# Mutating a minibinder against a BFN domain-containing protein

The target is a bacterial BFN domain-containing protein.

Target sequence: MNTSVIQVTVKGVMPTVNGCAVFLGNDDKVFVIYVDHSVGNAISMAINGVKKERPLTHDLISSMLIGLEAKISRIVINDKQESTFFARIFIEMSNEVDTKIIELDARPSDSIVLSLQNNVPIYVAEQVFTTTEDMSSILERVLKQQSDEQEGK

Starting binder sequence: MRRVEVEIPYSSDSIARIAEEGMDVLERELRRAGRADVLIAAFLGLLFYLDDIDEKDGVSASITEERIDADGRVVTFSFRKTPDGRVIVRIE

Folding the sequences together gives this model.
């Protein structure tokens, strides 16, 4: 029913040929979601503000929302079954009198892209967050190696 | 040295700990072989392999990843699990 949520941010996106590791968390814990390469690339471009030569599917979705006078208010990673995470996108449609909330089931990867493109918060249900393993030290090590390589150029 | 082959302990209940120990081994061996240029690729390859390892349920399951180094050469990573539970990483 009504569940406590924890706000997280993208702490790192590590694309490879075979896929992408997306690190999500807060100051207390970072966990990882593994996504396919194509969506991981979209997440990376959204973080870096890169404009592509052609629109991606997520860009089209954002444009459709604008045309419908609707906006994404937030996303929630609300469930995990085995190794698979699930998400919901919350969309607001407002007029002068009322606000309507629409909830959509979506892949976490798509939801993260849309969150970044639309500058809206990412939440994780508390029960999901507590079951994840902390990968903070792993992320720190990868980020340090990336920084070291930039300094050694 | 064109080929590096390393063994990673796979003896913990924690994927984070296995990854940390594996990264220690990978870093030591790749730096010794003069291949620090592929450390990030090796680290990420290990993470992906560890995420899939129980689902593959295979002794010889492998993941191959290719990367182009600074000289334009292809670097190939392969990961496999031996029957006795060791993870072998080959970098070529």

Every structure and every effect on binding described here is a computational prediction, not a measurement.

## M1R and I63L

The first variant combines M1R, at the binder's N-terminus, with I63L in strand 2, and the predicted effect relative to the starting design is positive. Residue 1 makes no lasting target contact as methionine or arginine, and residue 63 only grazes target Asn18 before and after. The contacts do not explain the gain. Both mutations are kept, and this variant becomes the incumbent, the best design so far.

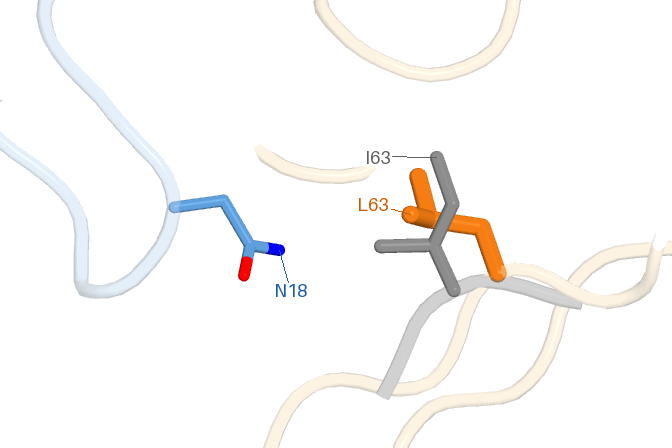
I63L beside target Asn18, with the old side chain in gray, the new one in orange and the target in blue. These views use one predicted model apiece and draw its polar contacts as dashes; only those that persist from model to model count as bonds in the text.

## I40L

I40L, in binder helix 2, has a positive predicted effect. Ile40 lies against Gln145, Gln146 and Glu149 on a target helix. Leu40 keeps the contacts with both glutamines and makes a backbone hydrogen bond to Glu149, while binder Arg31 loses its hydrogen bond to Gln145. Leucine branches farther from the backbone and generally suits a helix better than isoleucine, which may help this segment settle against the target. I40L joins the incumbent.

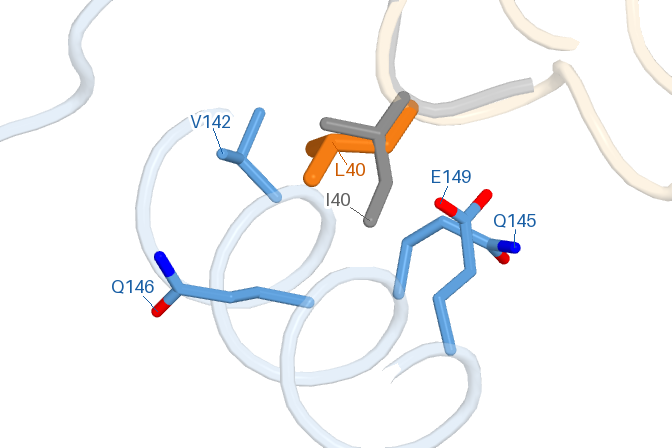
I40L with target Val142, Gln145, Gln146 and Glu149.

## L40M and E65R

Pairing L40M in helix 2 with E65R in strand 2 is predicted to be neutral. Met40 retains the leucine's contacts and also reaches target Val142. Binder Glu65 rests against target Val17, whereas Arg65 only brushes the neighboring Asn18. The mutations may each be harmless, or they may offset one another. The incumbent stands.

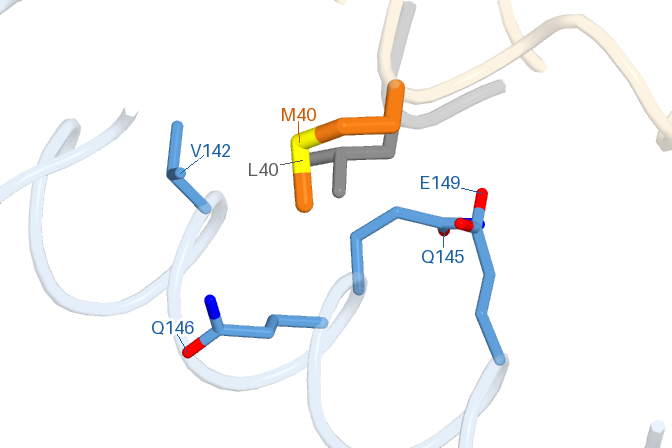
L40M with target Val142, Gln145, Gln146 and Glu149.

## V87I

V87I, in binder strand 4, leaves predicted binding about the same. Neither side chain has a persistent contact with the target, so the extra methyl group probably matters little to the interface. Elsewhere, binder Glu65 loses contact with target Val17 at no evident cost. The incumbent keeps Val87.

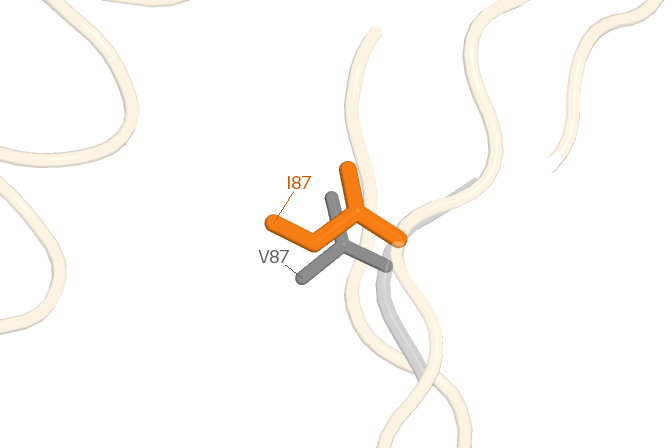
V87I, with no target residue near enough to be drawn.

## A16R and D37N

With A16R in helix 1 and D37N in a binder loop, the predicted effect is strongly negative. In the incumbent, Ala16 sits against target Glu133 and hydrogen-bonds to it through the backbone, while Asp37 is only marginally in contact with target Glu149. The variant cannot be placed reliably on the target, so its contacts are unknown. Arginine might be too bulky for the alanine's place despite the acidic residue nearby, but D37N could also contribute. Neither is kept.

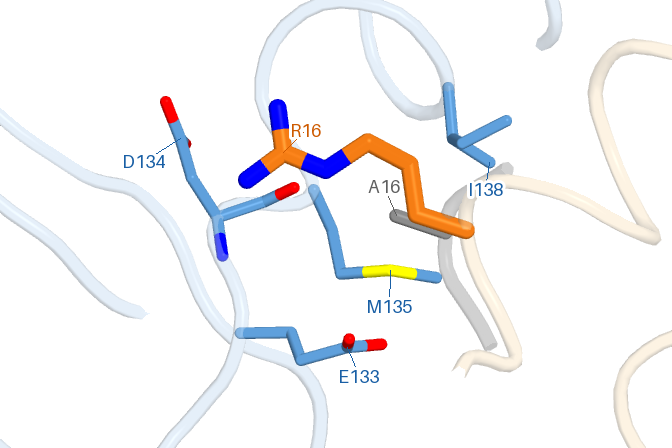
A16R, with the variant laid onto the earlier design's pose, near target Glu133, Asp134, Met135 and Ile138.

## A16L

A16L changes the same helix 1 position alone, and its predicted effect is negative. Leu16 preserves the backbone hydrogen bond to target Glu133, but its side chain now lies against target Met135 and Ile138. One helical turn away, binder Glu20 loses its contact with Ile138 and its backbone hydrogen bond to target Arg141. The larger residue seems to crowd its neighbor, suggesting that a small side chain fits best here. Ala16 stays.

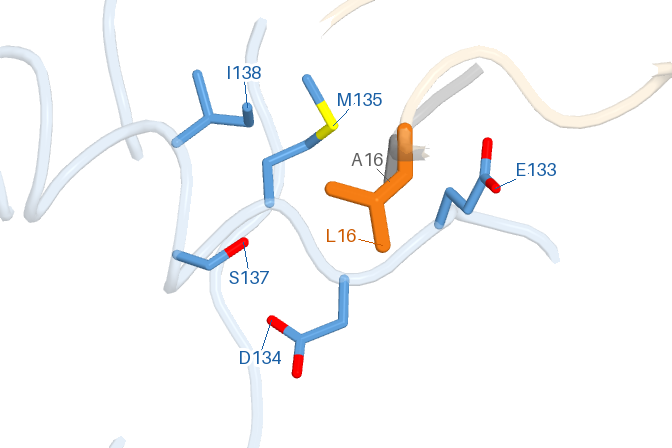
A16L among target Glu133, Asp134, Met135, Ser137 and Ile138.

## A36K and D51E

The loop mutation A36K and the helix 2 mutation D51E together have a large negative predicted effect. Before, binder Ala36 skims target Gln145 and Glu149, and binder Asp51 lies against target Tyr34. The variant adopts a different pose, in which Lys36 grazes target Met93 and Glu51 forms a salt bridge with target Arg107. That charge pair belongs to another arrangement of the two proteins and apparently does not make up for leaving the original one. Either mutation could drive the move, and both are discarded.

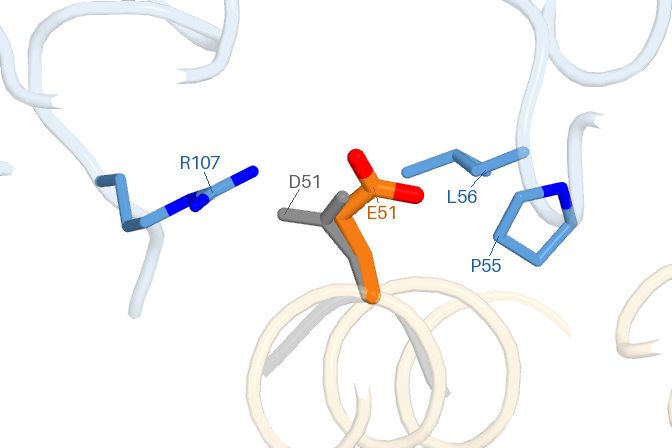
D51E, with the old binder laid onto the new pose, near target Pro55, Leu56 and Arg107.

## E20N and L47F

For E20N in helix 1 with L47F in helix 2, the predicted effect is strongly negative. Asn20 keeps the glutamate's hydrogen bond to target Ser137 and its backbone bond to Arg141, but no longer touches target Ile138. Binder Leu47 spans target Tyr34 and Ile138, whereas Phe47 holds only Tyr34. Nearby, binder Leu44 loses target Thr16, and binder Phe48 loses target Gly19 and Cys20.

Both mutated positions thus give up the hydrophobic Ile138. The rigid ring may also unsettle helix 2, although its share cannot be separated from that of the shorter Asn20. The incumbent is unchanged.

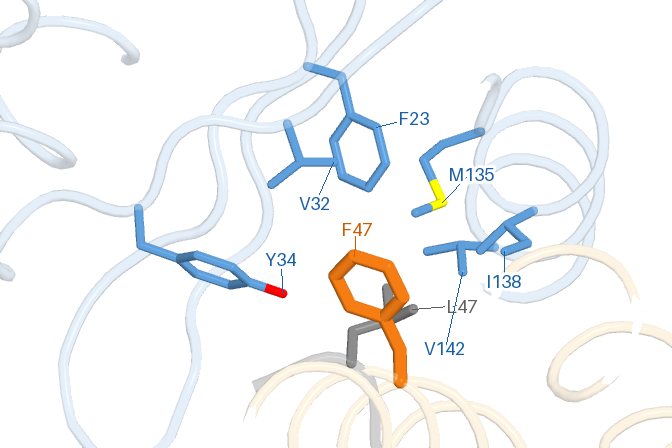
L47F among target Phe23, Val32, Tyr34, Met135, Ile138 and Val142.

## D24Q and D51W

Combining D24Q in helix 1 with D51W in helix 2 gives a negative predicted effect. Asp24 forms a salt bridge with target Arg141, while Gln24 has no stable partner. Trp51 lies against target Tyr34, as the aspartate does. Elsewhere, binder Phe48 trades target Gly19 for Asn18, binder Leu44 loses target Thr16, and binder Glu20 loses its backbone bond to Arg141. The missing salt bridge is conspicuous, but the cost could well come from the bulky tryptophan disturbing helix 2. Neither mutation is carried forward.

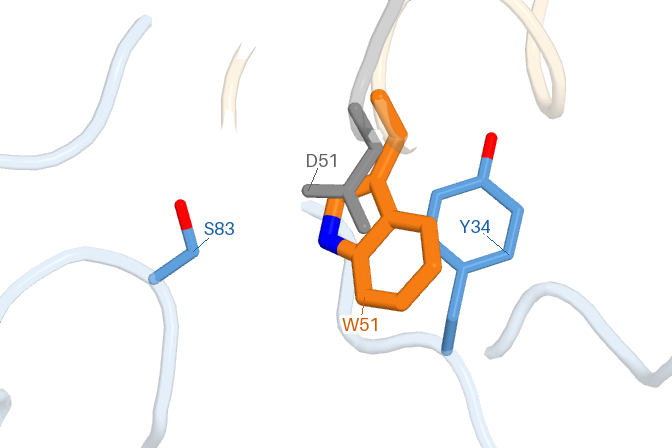
D51W with target Tyr34 and Ser83.

## V25L, L30A and E55K

This variant carries V25L and L30A in helix 1 and E55K in helix 2, and the predicted effect is positive. Positions 25 and 30 have no regular contact with the target in either design. Lys55 rests against target Ser83 as Glu55 does, despite the reversed charge.

The contact changes occur elsewhere. Target Asn18 gains a contact with binder Phe48 and a hydrogen bond with binder Glu65, while Phe48 leaves target Thr16 and Cys20, and binder Ala19 leaves target Ile138. A small adjustment within the binder may favor the contacts with Asn18, but no single mutation can be credited. All three enter the incumbent.

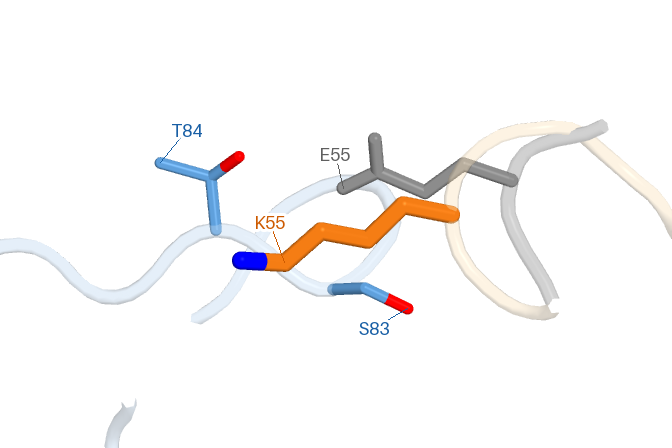
E55K beside target Ser83 and Thr84.

## D24F

The predicted effect of D24F, in helix 1, is neutral. The salt bridge to target Arg141 disappears, and Phe24 finds no lasting contact to replace it. Binder Met23 also loses its backbone hydrogen bond to Arg141, while binder Phe43 comes to lie against that arginine. The Asp24 salt bridge therefore appears dispensable, perhaps because binder Glu27 also pairs with Arg141. This points tentatively to D51W as the problem in the earlier D24Q and D51W variant. The incumbent retains Asp24.

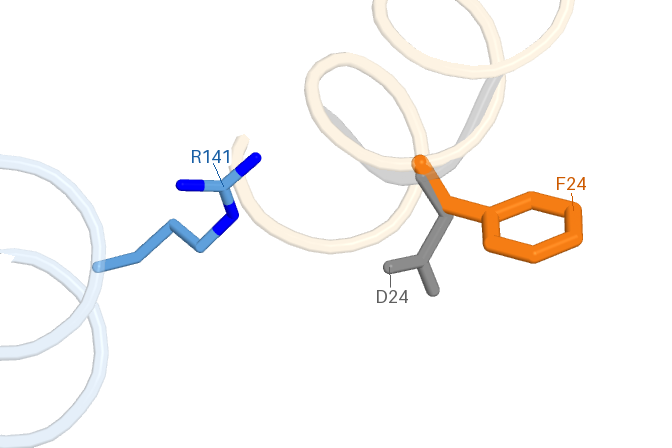
D24F beside target Arg141.

## E20W, M23Q and F48Q

E20W and M23Q in helix 1, together with F48Q in helix 2, have a negative predicted effect. Trp20 lies across target Ser137, Ile138 and Arg141 and makes a backbone bond to the arginine, but lacks Glu20's hydrogen bond to Ser137. Gln23 still touches Arg141, without Met23's backbone bond to it or its contact with Ile138.

Binder Phe48 rests on target Asn18. Its replacement, Gln48, touches target Thr16, Asn18 and Tyr34, and hydrogen-bonds to Thr16 and to the backbone of Val17 and Asn18. Binder Glu65 meanwhile loses its bond to Asn18, and binder Phe43 gains contact with Arg141. New hydrogen bonds must repay the cost of taking polar groups out of water, and these may be too little to offset the losses on helix 1. The variant is set aside.

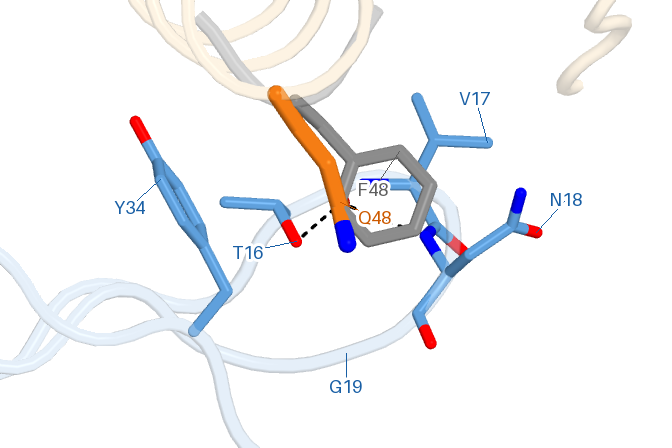
F48Q with target Thr16, Val17, Asn18, Gly19 and Tyr34.

## L40D, L47A and D51A

Three helix 2 mutations, L40D, L47A and D51A, produce a strongly negative predicted effect. Asp40 stays against target Gln145 and Gln146 and hydrogen-bonds to the latter, but lacks Leu40's backbone bond to Glu149. Ala47 keeps target Ile138 and loses Tyr34. Ala51 also loses Tyr34, making only glancing contact with target Val32, Lys80 and Met135.

The pose shifts, and binder Ser14, Ile15 and Ala16 all lose their hydrogen bonds to target Glu133, although helix 1 picks up other contacts with Glu133, Ser137 and Ile138. Trimming side chains on helix 2 plausibly removes support that also keeps helix 1 aligned. The incumbent remains.

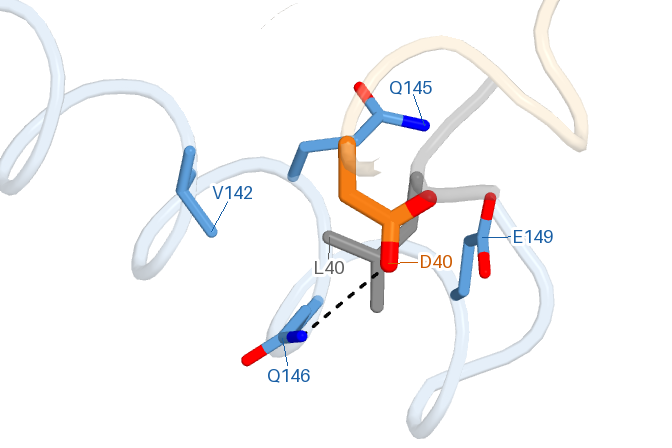
L40D with target Val142, Gln145, Gln146 and Glu149.

## L44T, L47A and E65R

When L44T and L47A in helix 2 accompany E65R in strand 2, the predicted effect is strongly negative. In the incumbent, Leu44 contacts target Met14, Thr16 and Val142, Leu47 contacts target Tyr34 and Ile138, and Glu65 hydrogen-bonds to target Asn18. The variant yields no dependable binding geometry to compare. Shrinking both leucines probably strips away much of the hydrophobic center of the interface. E65R appeared earlier in a neutral variant, but Glu65 has since gained its hydrogen bond, so it may contribute here. None of the three is kept.

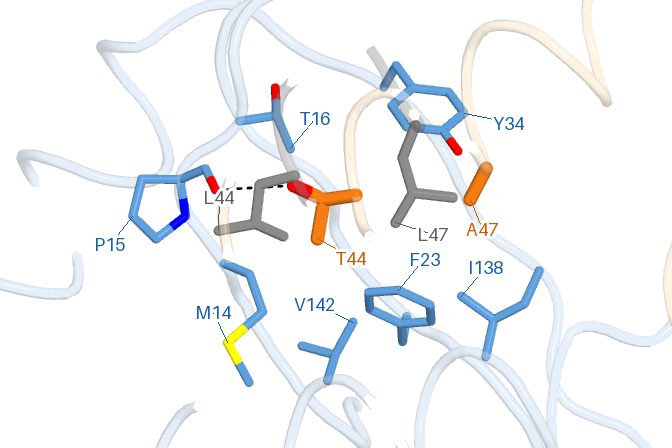
L44T and L47A among target Met14, Pro15, Thr16, Phe23, Tyr34, Ile138 and Val142.

## F43Y

F43Y, in helix 2, makes no appreciable difference to predicted binding. Both aromatic rings lie against target Gln145, and the added hydroxyl makes no new hydrogen bond to the target, which probably explains the similarity. The incumbent keeps Phe43.

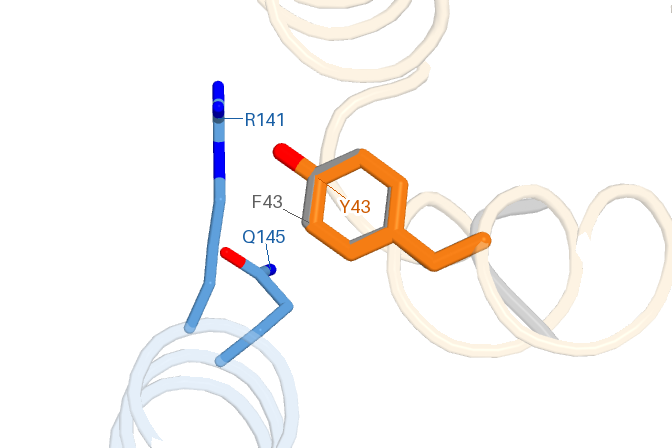
F43Y with target Arg141 and Gln145.

## The final design

The best design overall is the variant that adds V25L, L30A and E55K to M1R, I63L and I40L. Its predicted binding is far better than that of the starting design, and its interface is modelled with confidence.

Final binder sequence: RRRVEVEIPYSSDSIARIAEEGMDLLEREARRAGRADVLLAAFLGLLFYLDDIDKKDGVSASLTEERIDADGRVVTFSFRKTPDGRVIVRIE

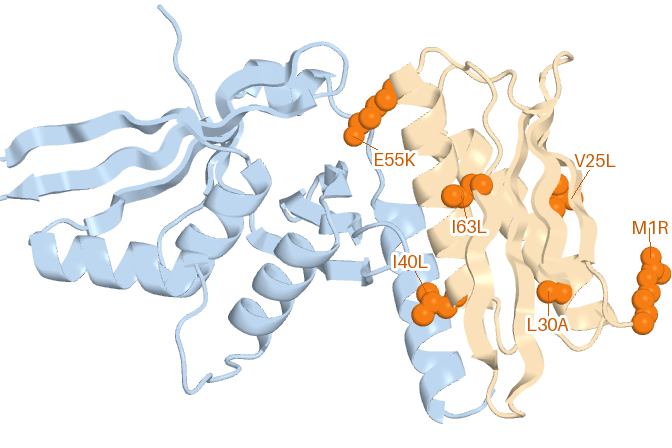
The whole final complex, with the target in pale blue, the binder in pale orange and the side chains that differ from the start as orange spheres.

## What this target wants from a binder

The predictions favor a hydrophobic center on binder helix 2. Leu44 and Leu47 bridge the target's strand residues Met14 and Tyr34 and its helix residues Ile138 and Val142. Variants that shrink these leucines or put phenylalanine at 47 fare much worse, though always with other mutations present. At binder position 40, facing target Gln145 and Gln146, leucine is preferred to isoleucine, the only gain traced to a single mutation, and methionine appears tolerable. Position 43 accepts phenylalanine or tyrosine. Binder Asp51 is best left against target Tyr34, since every combination that replaces it is unfavorable.

Around helix 1, the predictions favor a small residue at 16, with binder Ser14 and the backbone of Ile15 and Ala16 hydrogen-bonding to target Glu133. Long, flexible side chains appear to suit binder positions 20 and 23: glutamate and methionine both cover target Ile138, and the glutamate also bonds to Ser137. Binder Glu27 and Asp24 pair with target Arg141, although Asp24 is replaceable. At the target's Asn18 loop, the best design uses the ring of Phe48 and a hydrogen bond from Glu65.

The predictions argue against bulk at binder position 16, against small or polar replacements for the helix 2 leucines, and against giving up contact with target Ile138 in exchange for polar contacts elsewhere.